# Designing a minibinder for a DUF4488 protein

The target is a DUF4488 domain-containing protein from Bacteroidota.

Target sequence: MKKIVLLVLATVLMSTTTKNAKPNFIGKWTGDDNKEVGYITFDKEGYASFEMQGQVLGGKEFDINGKKGKMTYVINTKTNPIQVDFIITNLDTGEEKRMLCIAEFIDKNTMNFALNFDNIRPKDFLSKDAIVLTREK

Starting binder sequence: MNFYEVLKKKAAQLGKNSSSLSPFPFFAIFLFAYVLVIEVLGDDEETEEARKLFKEMLEEMEEFRRRLEKKRKKKQ

Predicted starting complex, target first:
């Protein structure tokens, strides 16, 4: 009985993880600003967050000045570069806004990451505002 | 201290200490995410303040890049 349950658990884990793990965004990624480290996190439930100096934006539910929001992400791996959208939702009104990014993996633990500050999706990583993110976990 | 005040203090600190080749690319991204959050969650006054802070940060980054380009040309 216990051995059968263990076998089924292992089989389910194998079938659910391998195809969605490549490229694998799940985890905590660091970006360096000289003296300080910032983080972007993608979780298994589809939530994302940004963190710097102990301030966190995003996740399943966050509060800014008494207003509640969430941040989810959508990844399109069929484009080149990969498209990464962060979706910010007002939990009271349902209003949404997208942050339009691109990514490309240098290796499994390192990616180029870019966006335009006019919120028009960039086409490449040649912008002076592109960064390299390194997986911490 | 509220979220805006923390970010404003950070932006001022980075502008004064920008002597490296790469000024603060992650903070720029973080502050842009903050602007988008405030555009969805905040009122008009909060949105205007967030956009002004972001514009000021972008101006600091452009000035820093111009100083770096001048130094690189002189070393060649």
């Amino acid at each position: 009985m216990k051995k059968i349950v263990l076998l089924v658990l292992a089989t389910v884990l194998m079938s659910t993880t391998t195809k969605n793990a490549k490229p694998n965004f799940i985890g905590k990624w660091t970006g360096d600003d000289n003296k300080e480290v910032g983080y972007i996190t993608f979780d298994k439930e589809g939530y994302a967050s940004f963190e710097m100096q102990g301030q966190v934006l995003g996740g399943k539910e966050f509060d800014i000045n008494g207003k509640k929001g969430k941040m989810t992400y959508v990844i399109n791996t069929k484009t080149n570069p990969i498209q990464v959208d962060f979706i910010i939702t007002n939990l009271d009104t349902g209003e949404e806004k997208r942050m339009l990014c691109i990514a490309e993996f240098i290796d499994k633990n390192t990616m180029n990451f870019a966006l335009n500050f006019d919120n028009i999706r960039p086409k490449d990583f040649l912008s002076k505002d592109a960064i390299v993110l390194t997986r911490e976990k | 201290m509220n979220f805006y005040e923390v970010l404003k203090k950070k932006a001022a600190q980075l502008g004064k200490n920008s002597s490296s080749l790469s000024p603060f690319p992650f903070f720029a991204i973080f502050l842009f995410a903050y602007v988008l959050v405030i555009e969805v969650l905040g009122d008009d006054e909060e949105t205007e303040e967030a956009r002004k802070l972001f514009k000021e940060m972008l101006e600091e980054m452009e000035e820093f890049r111009r100083r770096l380009e001048k130094k690189r040309k002189k070393k060649q």

All structures and effects on binding come from computer prediction, and none is measured.

## Helix 2 and its flanking helices

Problem: Binder Lys10 touches target Gln53 and forms a salt bridge with target Glu36. Binder Phe26 lies against target Gly31, Gly38, Tyr39, Ile40, Met52 and Leu133, while binder Met61 grazes target Asp129. What do Lys10His, Phe26Leu and Met61Leu do together?

Solution: They are predicted to be tolerated, and the starting design remains the parent sequence. His10 meets target Val37 and Met52, Leu26 shifts to target Asn34, Val37 and Ile131, and Leu61 stays peripheral. New packing may offset the lost contacts.

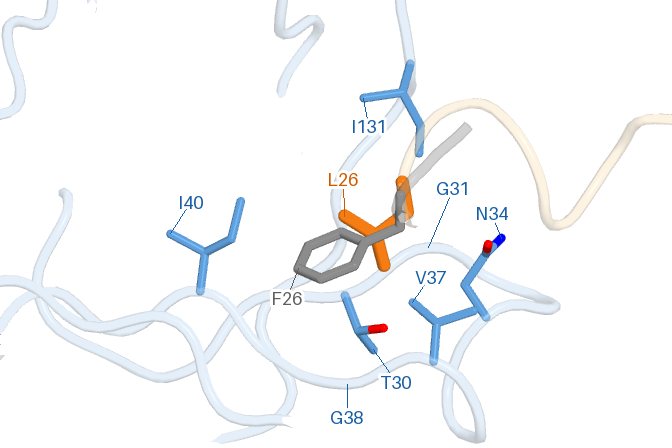
Phe26Leu near target Asn34, Val37 and Ile131, with the old side chain gray, the new one orange and target residues blue. The close-ups each come from a single predicted structure, whose polar contacts are dashed; the text counts only contacts that most of the models share.

Problem: Binder Ala28 touches target Phe117, and binder Phe30 covers target Phe50 to Met52, Gln55 and Leu57. How does a candidate with Phe26Arg, Ala28Arg and Phe30Leu fare?

Solution: It scores about level and is not kept. Arg26 pairs with target Asp33 and Arg28 with target Asp129, while Leu30 retains only target Phe50 and Met52. The salt bridges may compensate for reduced aromatic packing.

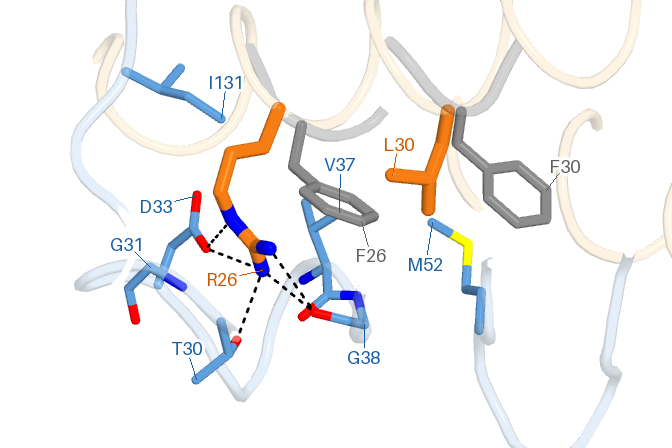
Phe26Arg and Phe30Leu with target Thr30, Asp33 and Met52.

Problem: Binder Phe32 rests on target Met99, Leu115, Phe117 and Asn119, and binder Leu36 on target Lys97 and Met99. What follows from Phe32Tyr, Leu36Lys and the charge reversal Lys10Glu?

Solution: The set is predicted to be harmless, but is not adopted. Tyr32 hydrogen-bonds to the backbone of target Asn119, perhaps balancing Lys36's loss of target Lys97 and Glu10's loss of the salt bridge.

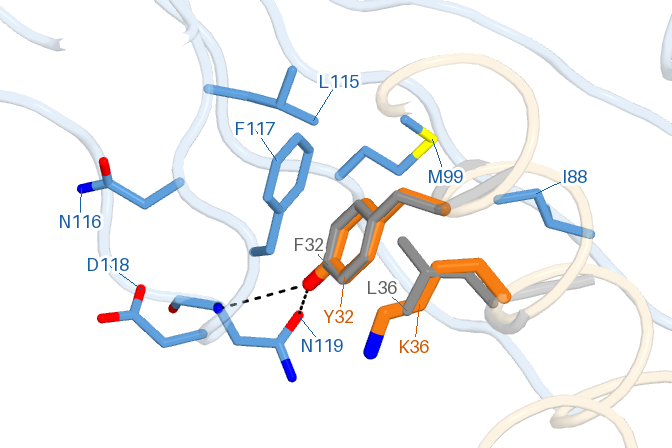
Phe32Tyr and Leu36Lys with target Met99, Phe117 and Asn119.

Problem: Binder Arg65 forms a salt bridge with target Asp129 but sits near the like charge of target Lys128. Does Arg65Asp help alongside the bulky Ala28Trp and Leu36Trp?

Solution: This candidate is predicted to bind more weakly and is dropped. Asp65 pairs with target Lys128, Trp28 touches target Phe117, and Trp36 reaches further, to target Met71 and Phe86 to Ile88. Binder Ile29 loses target Phe117, so the large rings may disturb neighboring packing.

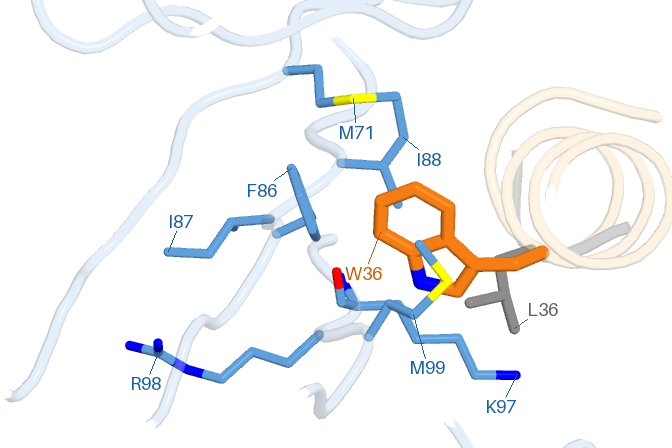
Leu36Trp with target Met71, Ile88, Lys97 and Met99.

## Helix 1 and the loop after it

Problem: Binder Ser22, in the loop, has no stable contact with the target. Does Ser22Thr matter?

Solution: It is predicted to be neutral, and the parent sequence stands. Thr22 also finds no lasting partner, which probably explains why the added methyl group changes little.

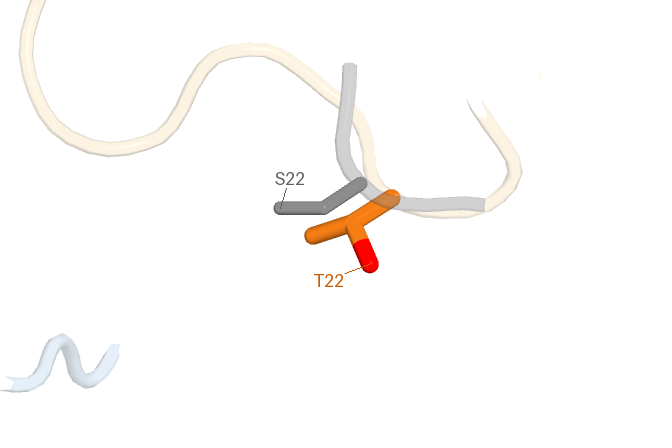
Ser22Thr, with no target residue near enough to draw.

Problem: Binder Phe3 lies on target Gln55, Val56, Leu57 and Ile64, and binder Phe24 on target Asp33. What happens with Phe3Asp, Phe24Ile and Phe32Tyr?

Solution: The mutations are predicted to be tolerated and are not retained. Asp3 and Ile24 both disengage, while Tyr32 again bonds to the backbone of target Asn119. The contacts do not explain why so much lost packing costs so little.

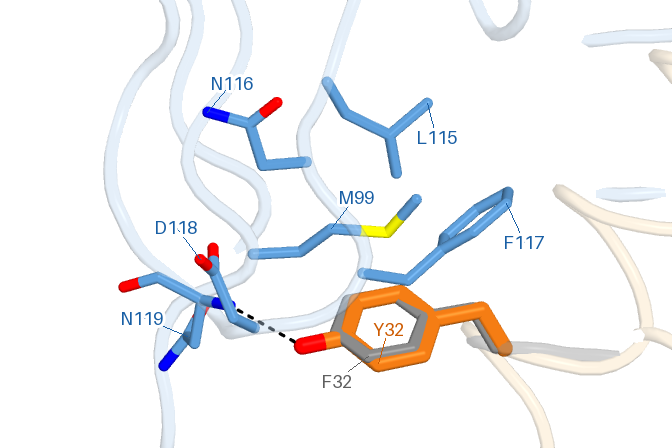
Phe32Tyr with target Leu115, Phe117 and Asn119.

Problem: Binder Lys10 pairs with target Glu36. What does Lys10Glu do alone?

Solution: Predicted binding is about the same, so the parent sequence stays. Glu10 only brushes target Val37, suggesting that the original salt bridge contributes little.

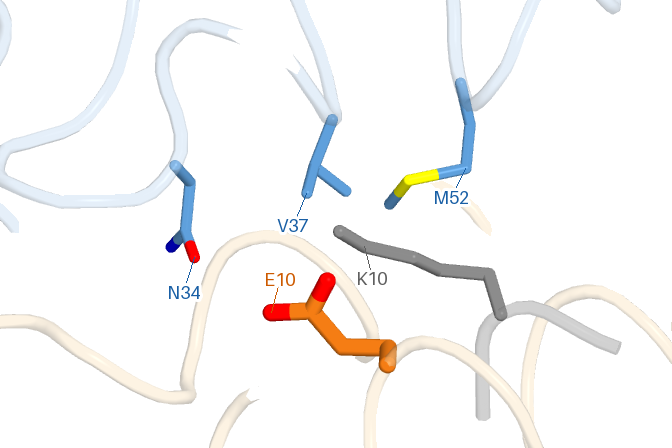
Lys10Glu near target Asn34, Val37 and Met52, with the old binder overlaid on the new pose.

## Along helix 2

Problem: Binder Phe27 touches target Met52, binder Glu39 pairs with target Lys97, and binder Val40 sits among target Ile88, Asn90, Glu95 and Lys97. What is the effect of Phe27His, Glu39Asn and Val40Ile?

Solution: The candidate is inferior by the score and is set aside. His27 adds target Glu36 but loses a backbone hydrogen bond to target Asp33. Asn39 trades the salt bridge for a hydrogen bond, and Ile40 adds target Thr89 and Glu96. Weaker polar interactions or crowding could be responsible.

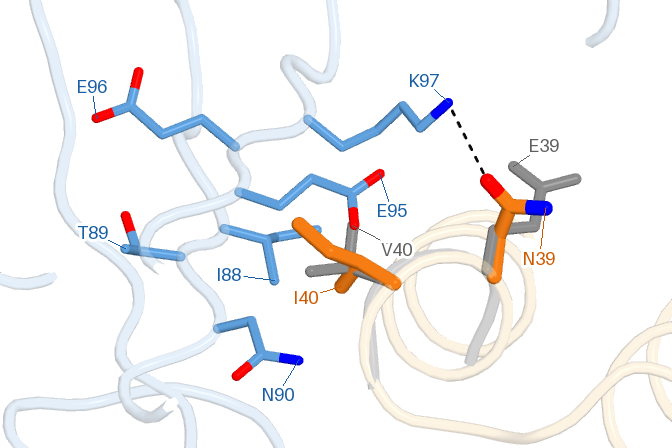
Val40Ile and Glu39Asn with target Ile88, Asn90 and Lys97.

Problem: Binder Ser20 hydrogen-bonds to target Asn34, binder Ser22 is free, and binder Phe26 lies against target Gly31, Gly38 and their neighbors. How do Ser20Thr, Ser22Thr and Phe26Met fare?

Solution: They are predicted to be advantageous, and this candidate becomes the parent sequence. Thr20 loses its contact, Thr22 meets target Asp33, and Met26 settles against target Thr30, Gly31, Val37, Ile40 and Leu133. Flexible methionine may follow this surface better than a rigid ring. Ser22Thr alone is neutral, but the three contributions cannot be separated here.

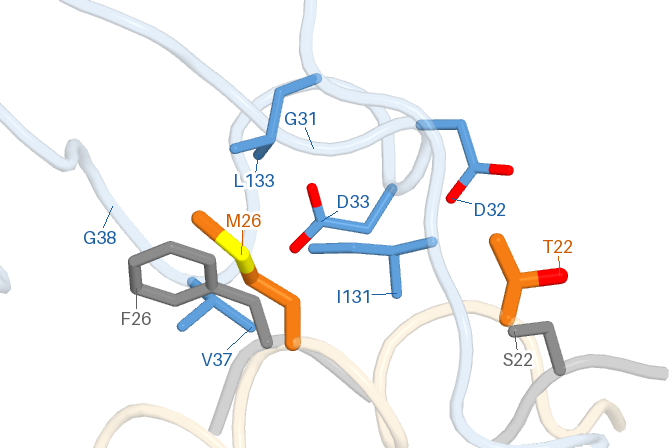
Phe26Met and Ser22Thr with target Gly31, Asp33, Val37 and Leu133.

Problem: Binder Phe32 still contacts target Met99, Leu115, Phe117 and Asn119. What does Phe32Tyr do by itself?

Solution: It is predicted to be harmless and is not carried forward. Tyr32 keeps the hydrophobic partners and bonds to the backbone of target Asn119. That bond may only repay the cost of taking the hydroxyl out of water.

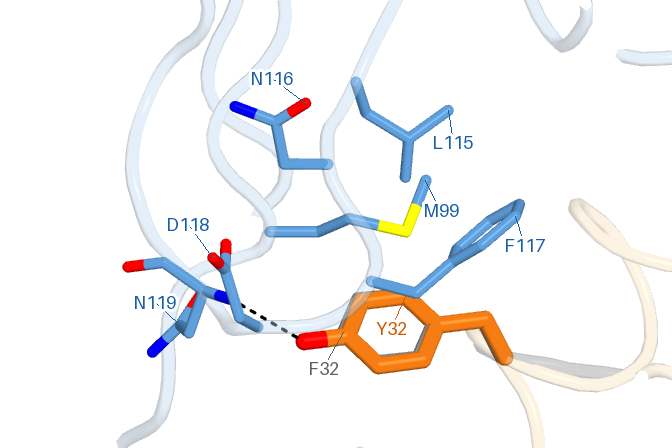
Phe32Tyr with target Met99, Leu115, Phe117 and Asn119.

Problem: Binder Lys10 pairs with target Glu36, binder Pro25 touches target Asp129, and binder Phe54, in helix 3, leans on target Phe117. What comes of Lys10Leu, Pro25Asn and Phe54Ile?

Solution: The combination is predicted to be harmful and is discarded. Leu10 finds target Met52 and Gln53, but Asn25 and Ile54 hardly reach the target, and binder Ile29 loses target Phe117 and Ile131. Looser packing around these two residues is a plausible cause.

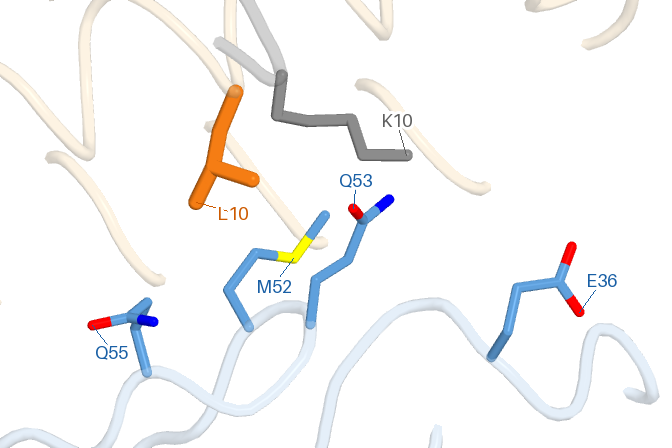
Lys10Leu with target Glu36, Met52 and Gln53.

Problem: Binder Ala28 offers a methyl group to target Phe117. What does Ala28Leu change?

Solution: This candidate is predicted to bind more tightly and becomes the parent sequence. Leu28 has the same partner, target Phe117, and probably covers more of its ring. Size alone may not suffice, since arginine and tryptophan here bring no gain, although both come with other mutations.

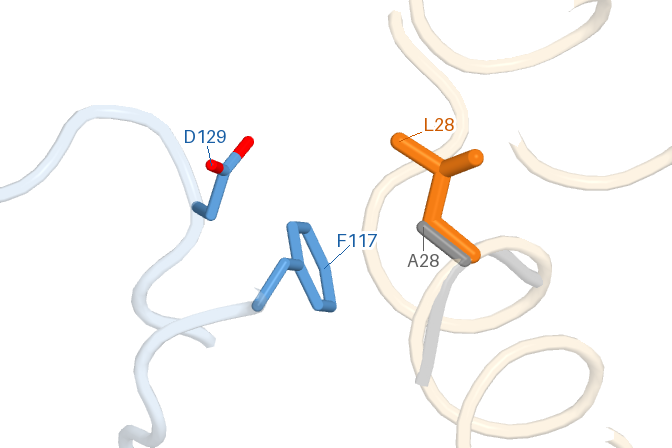
Ala28Leu with target Phe117 and Asp129.

## The C-terminal half of helix 2 and its neighbors

Problem: Binder Val6 touches target Met52, Gln53 and Gln55, binder Ile38 skims target Ile64, and binder Leu41 nestles among target Phe62, Ile64, Lys67, Gly69 and Asn90. What do Val6Asp, Ile38Phe and Leu41Val do?

Solution: They are predicted to be severely damaging and are rejected. The binder cannot be placed reliably, so its contacts are unknown. A charge at packed position 6, extra bulk at 38 or shorter reach at 41 could each contribute.

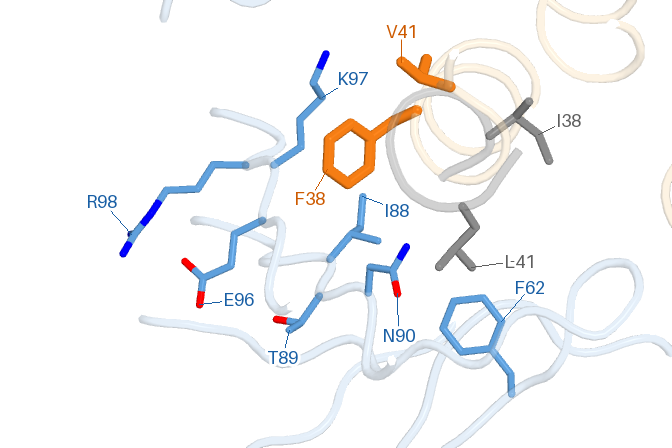
Leu41Val and Ile38Phe overlaid on the earlier design's pose, with target Phe62, Ile88 and Asn90.

Problem: Binder Lys10 now lacks a steady partner, while binder Phe32 and Leu36 still share target Met99. How do Lys10Glu, Phe32Tyr and Leu36Lys behave in this parent sequence?

Solution: Again they are predicted to be tolerated and are not kept. Glu10 hydrogen-bonds to target Gln53, and Tyr32 and Lys36 to target Asn119. Binder Glu39 loses its salt bridge to target Lys97, so gains and losses may cancel.

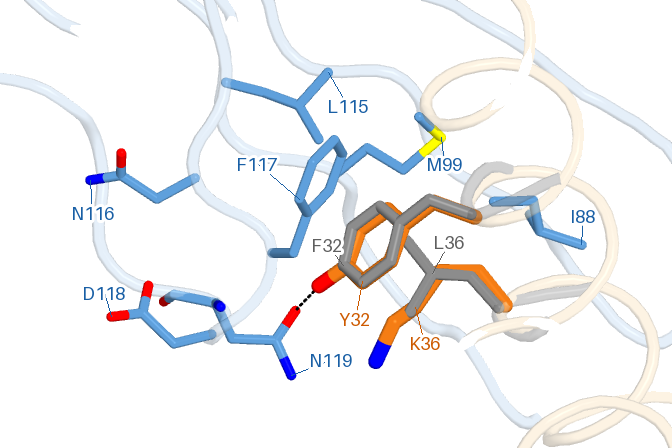
Phe32Tyr and Leu36Lys with target Met99, Leu115 and Asn119.

Problem: Binder Leu41 fills the site by target Phe62, binder Phe54 touches target Phe117, and binder Lys10 is unengaged. What results from Lys10Val, Leu41Ala and Phe54Tyr?

Solution: The candidate is far inferior by the score and is dropped. Val10 makes only glancing contact, and Tyr54 keeps target Phe117 while bonding to its backbone. Ala41 retains only target Ile64, making the vacated leucine site the likeliest cause, though it is not tested alone.

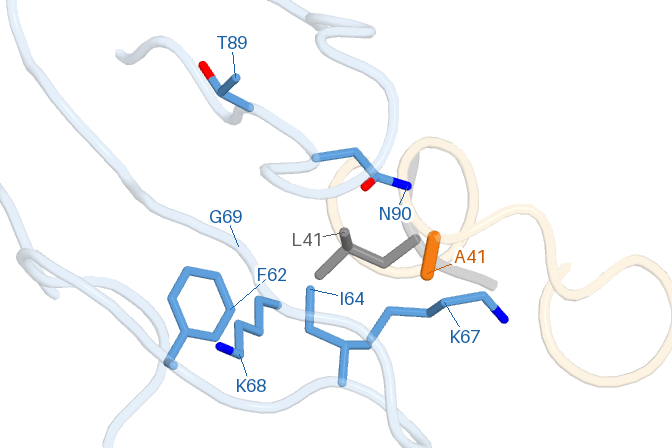
Leu41Ala with target Phe62, Ile64, Lys67 and Asn90.

Problem: Binder Val6 sits by target Met52, binder Glu39 pairs with target Lys97, and binder Phe54 meets target Phe117. What about Val6Met, Glu39Trp and Phe54Gln?

Solution: Binding is predicted to be much weaker, so the parent sequence stays. Met6 merely grazes target Gln53, Trp39 touches target Lys97 without a salt bridge, and Gln54 swaps packing on target Phe117 for a bond to its backbone. Losses at these separate sites may add up.

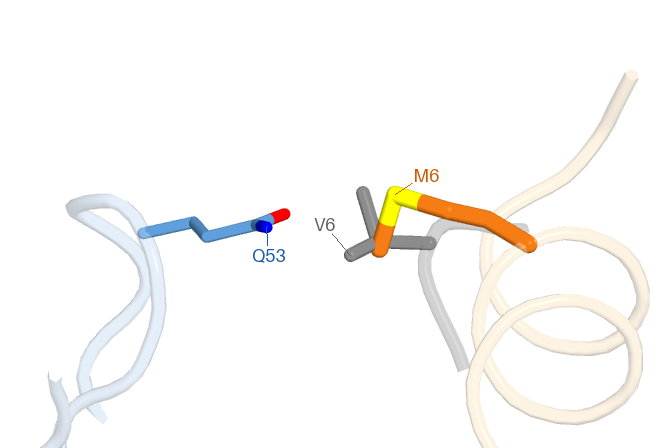
Val6Met near target Gln53, with the old binder overlaid on the new pose.

Problem: Binder Leu36 lies against target Lys97 and Met99. What does Lys do there, as the single mutation Leu36Lys?

Solution: It is predicted to be harmless and is not adopted. Lys36 keeps target Met99 and hydrogen-bonds to target Asn119, while binder Glu39 loses its salt bridge. Lysine's hydrocarbon stem probably stands in for leucine, and the bridge appears dispensable.

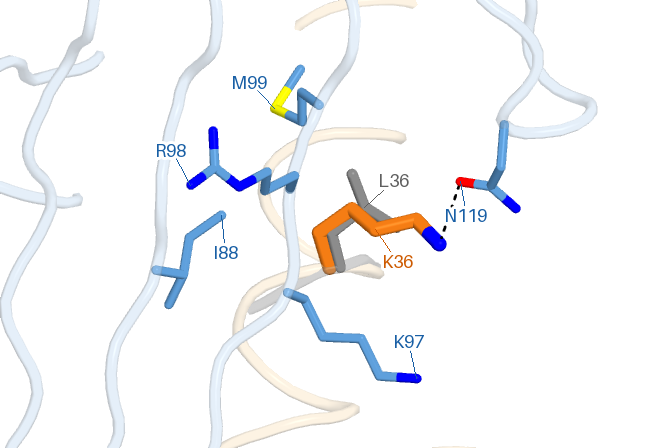
Leu36Lys with target Lys97, Met99 and Asn119.

## The binder's N-terminus and helix 2

Problem: Binder Phe3 now spans target Phe50 to Met52 and Gln55 to Leu57, with binder Val6 also on target Met52. Binder Val40 contacts target Ile88, Asn90, Glu95 and Lys97. How do Phe3Ile, Val6Tyr and Val40Ala fare?

Solution: They are predicted to be very harmful and are discarded. Ile3 keeps only target Leu57, Tyr6 loses target Met52, and Ala40 loses target Ile88 and Glu95. Thinner packing in both regions is the likely reason.

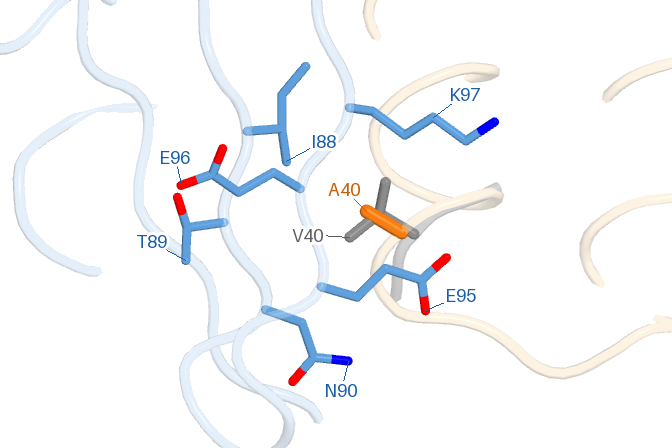
Val40Ala with target Ile88, Asn90, Glu95 and Lys97.

Problem: Binder Met1 makes a backbone hydrogen bond to target Gln55, which binder Asn2 just brushes, and binder Tyr34 rests on target Leu57. What follows from Met1Arg, Asn2Asp and Tyr34Gln?

Solution: This candidate is predicted to bind far more weakly and is rejected. Arg1 and Asp2 hold no stable contacts, Gln34 scarcely reaches target Leu57, and binder Phe3 loses target Phe50, Met52 and Val56. The replaced residues may help seat helix 1.

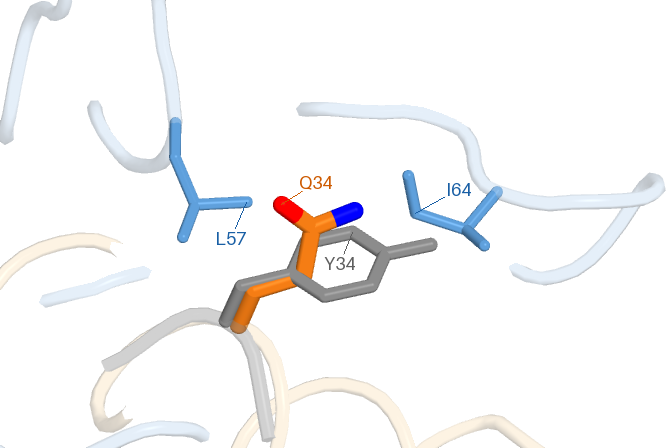
Tyr34Gln with target Leu57 and Ile64.

## The whole interface

The best design carries Ser20Thr, Ser22Thr, Phe26Met and Ala28Leu. It is far superior to the start by the score, and its interface is predicted with confidence.

Final binder sequence: MNFYEVLKKKAAQLGKNSSTLTPFPMFLIFLFAYVLVIEVLGDDEETEEARKLFKEMLEEMEEFRRRLEKKRKKKQ

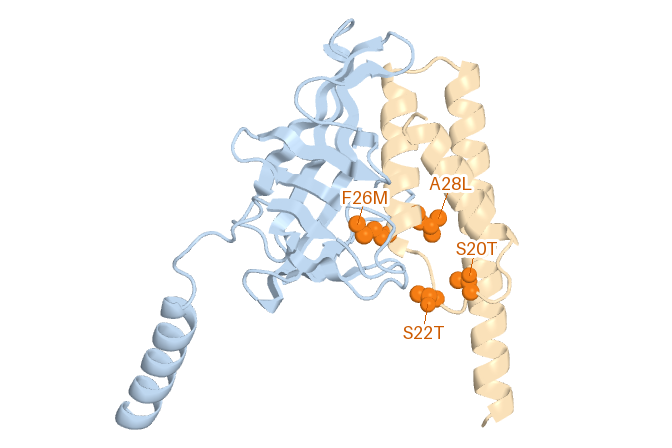
The final complex, with the target pale blue, the binder pale orange and side chains that differ from the start as orange spheres.

The predictions favor a hydrophobic face on binder helix 2. The clearest preference is leucine over alanine at 28, against target Phe117, which binder Ile29, Phe32, Phe54 and Leu58 also surround. Methionine at 26, near target Gly31 and Val37, belongs to a favored combination. Binder Val40 and Leu41 appear well sized for the surface around target Ile88 and Phe62, while binder Phe3, Val6 and Tyr34 cover the target strands around Met52 and Leu57.

Binder position 10 accepts either charge, 32 takes phenylalanine or tyrosine, and 36 takes leucine or lysine, but extra hydrogen bonds there bring no predicted gain. The predictions disfavor candidates that shrink Val40 or Leu41, replace Val6, Tyr34 or Phe54, or put tryptophan at both 28 and 36, although each warning rests on combined mutations. Overall, they favor keeping well-fitted nonpolar side chains and enlarging them modestly where the target leaves room.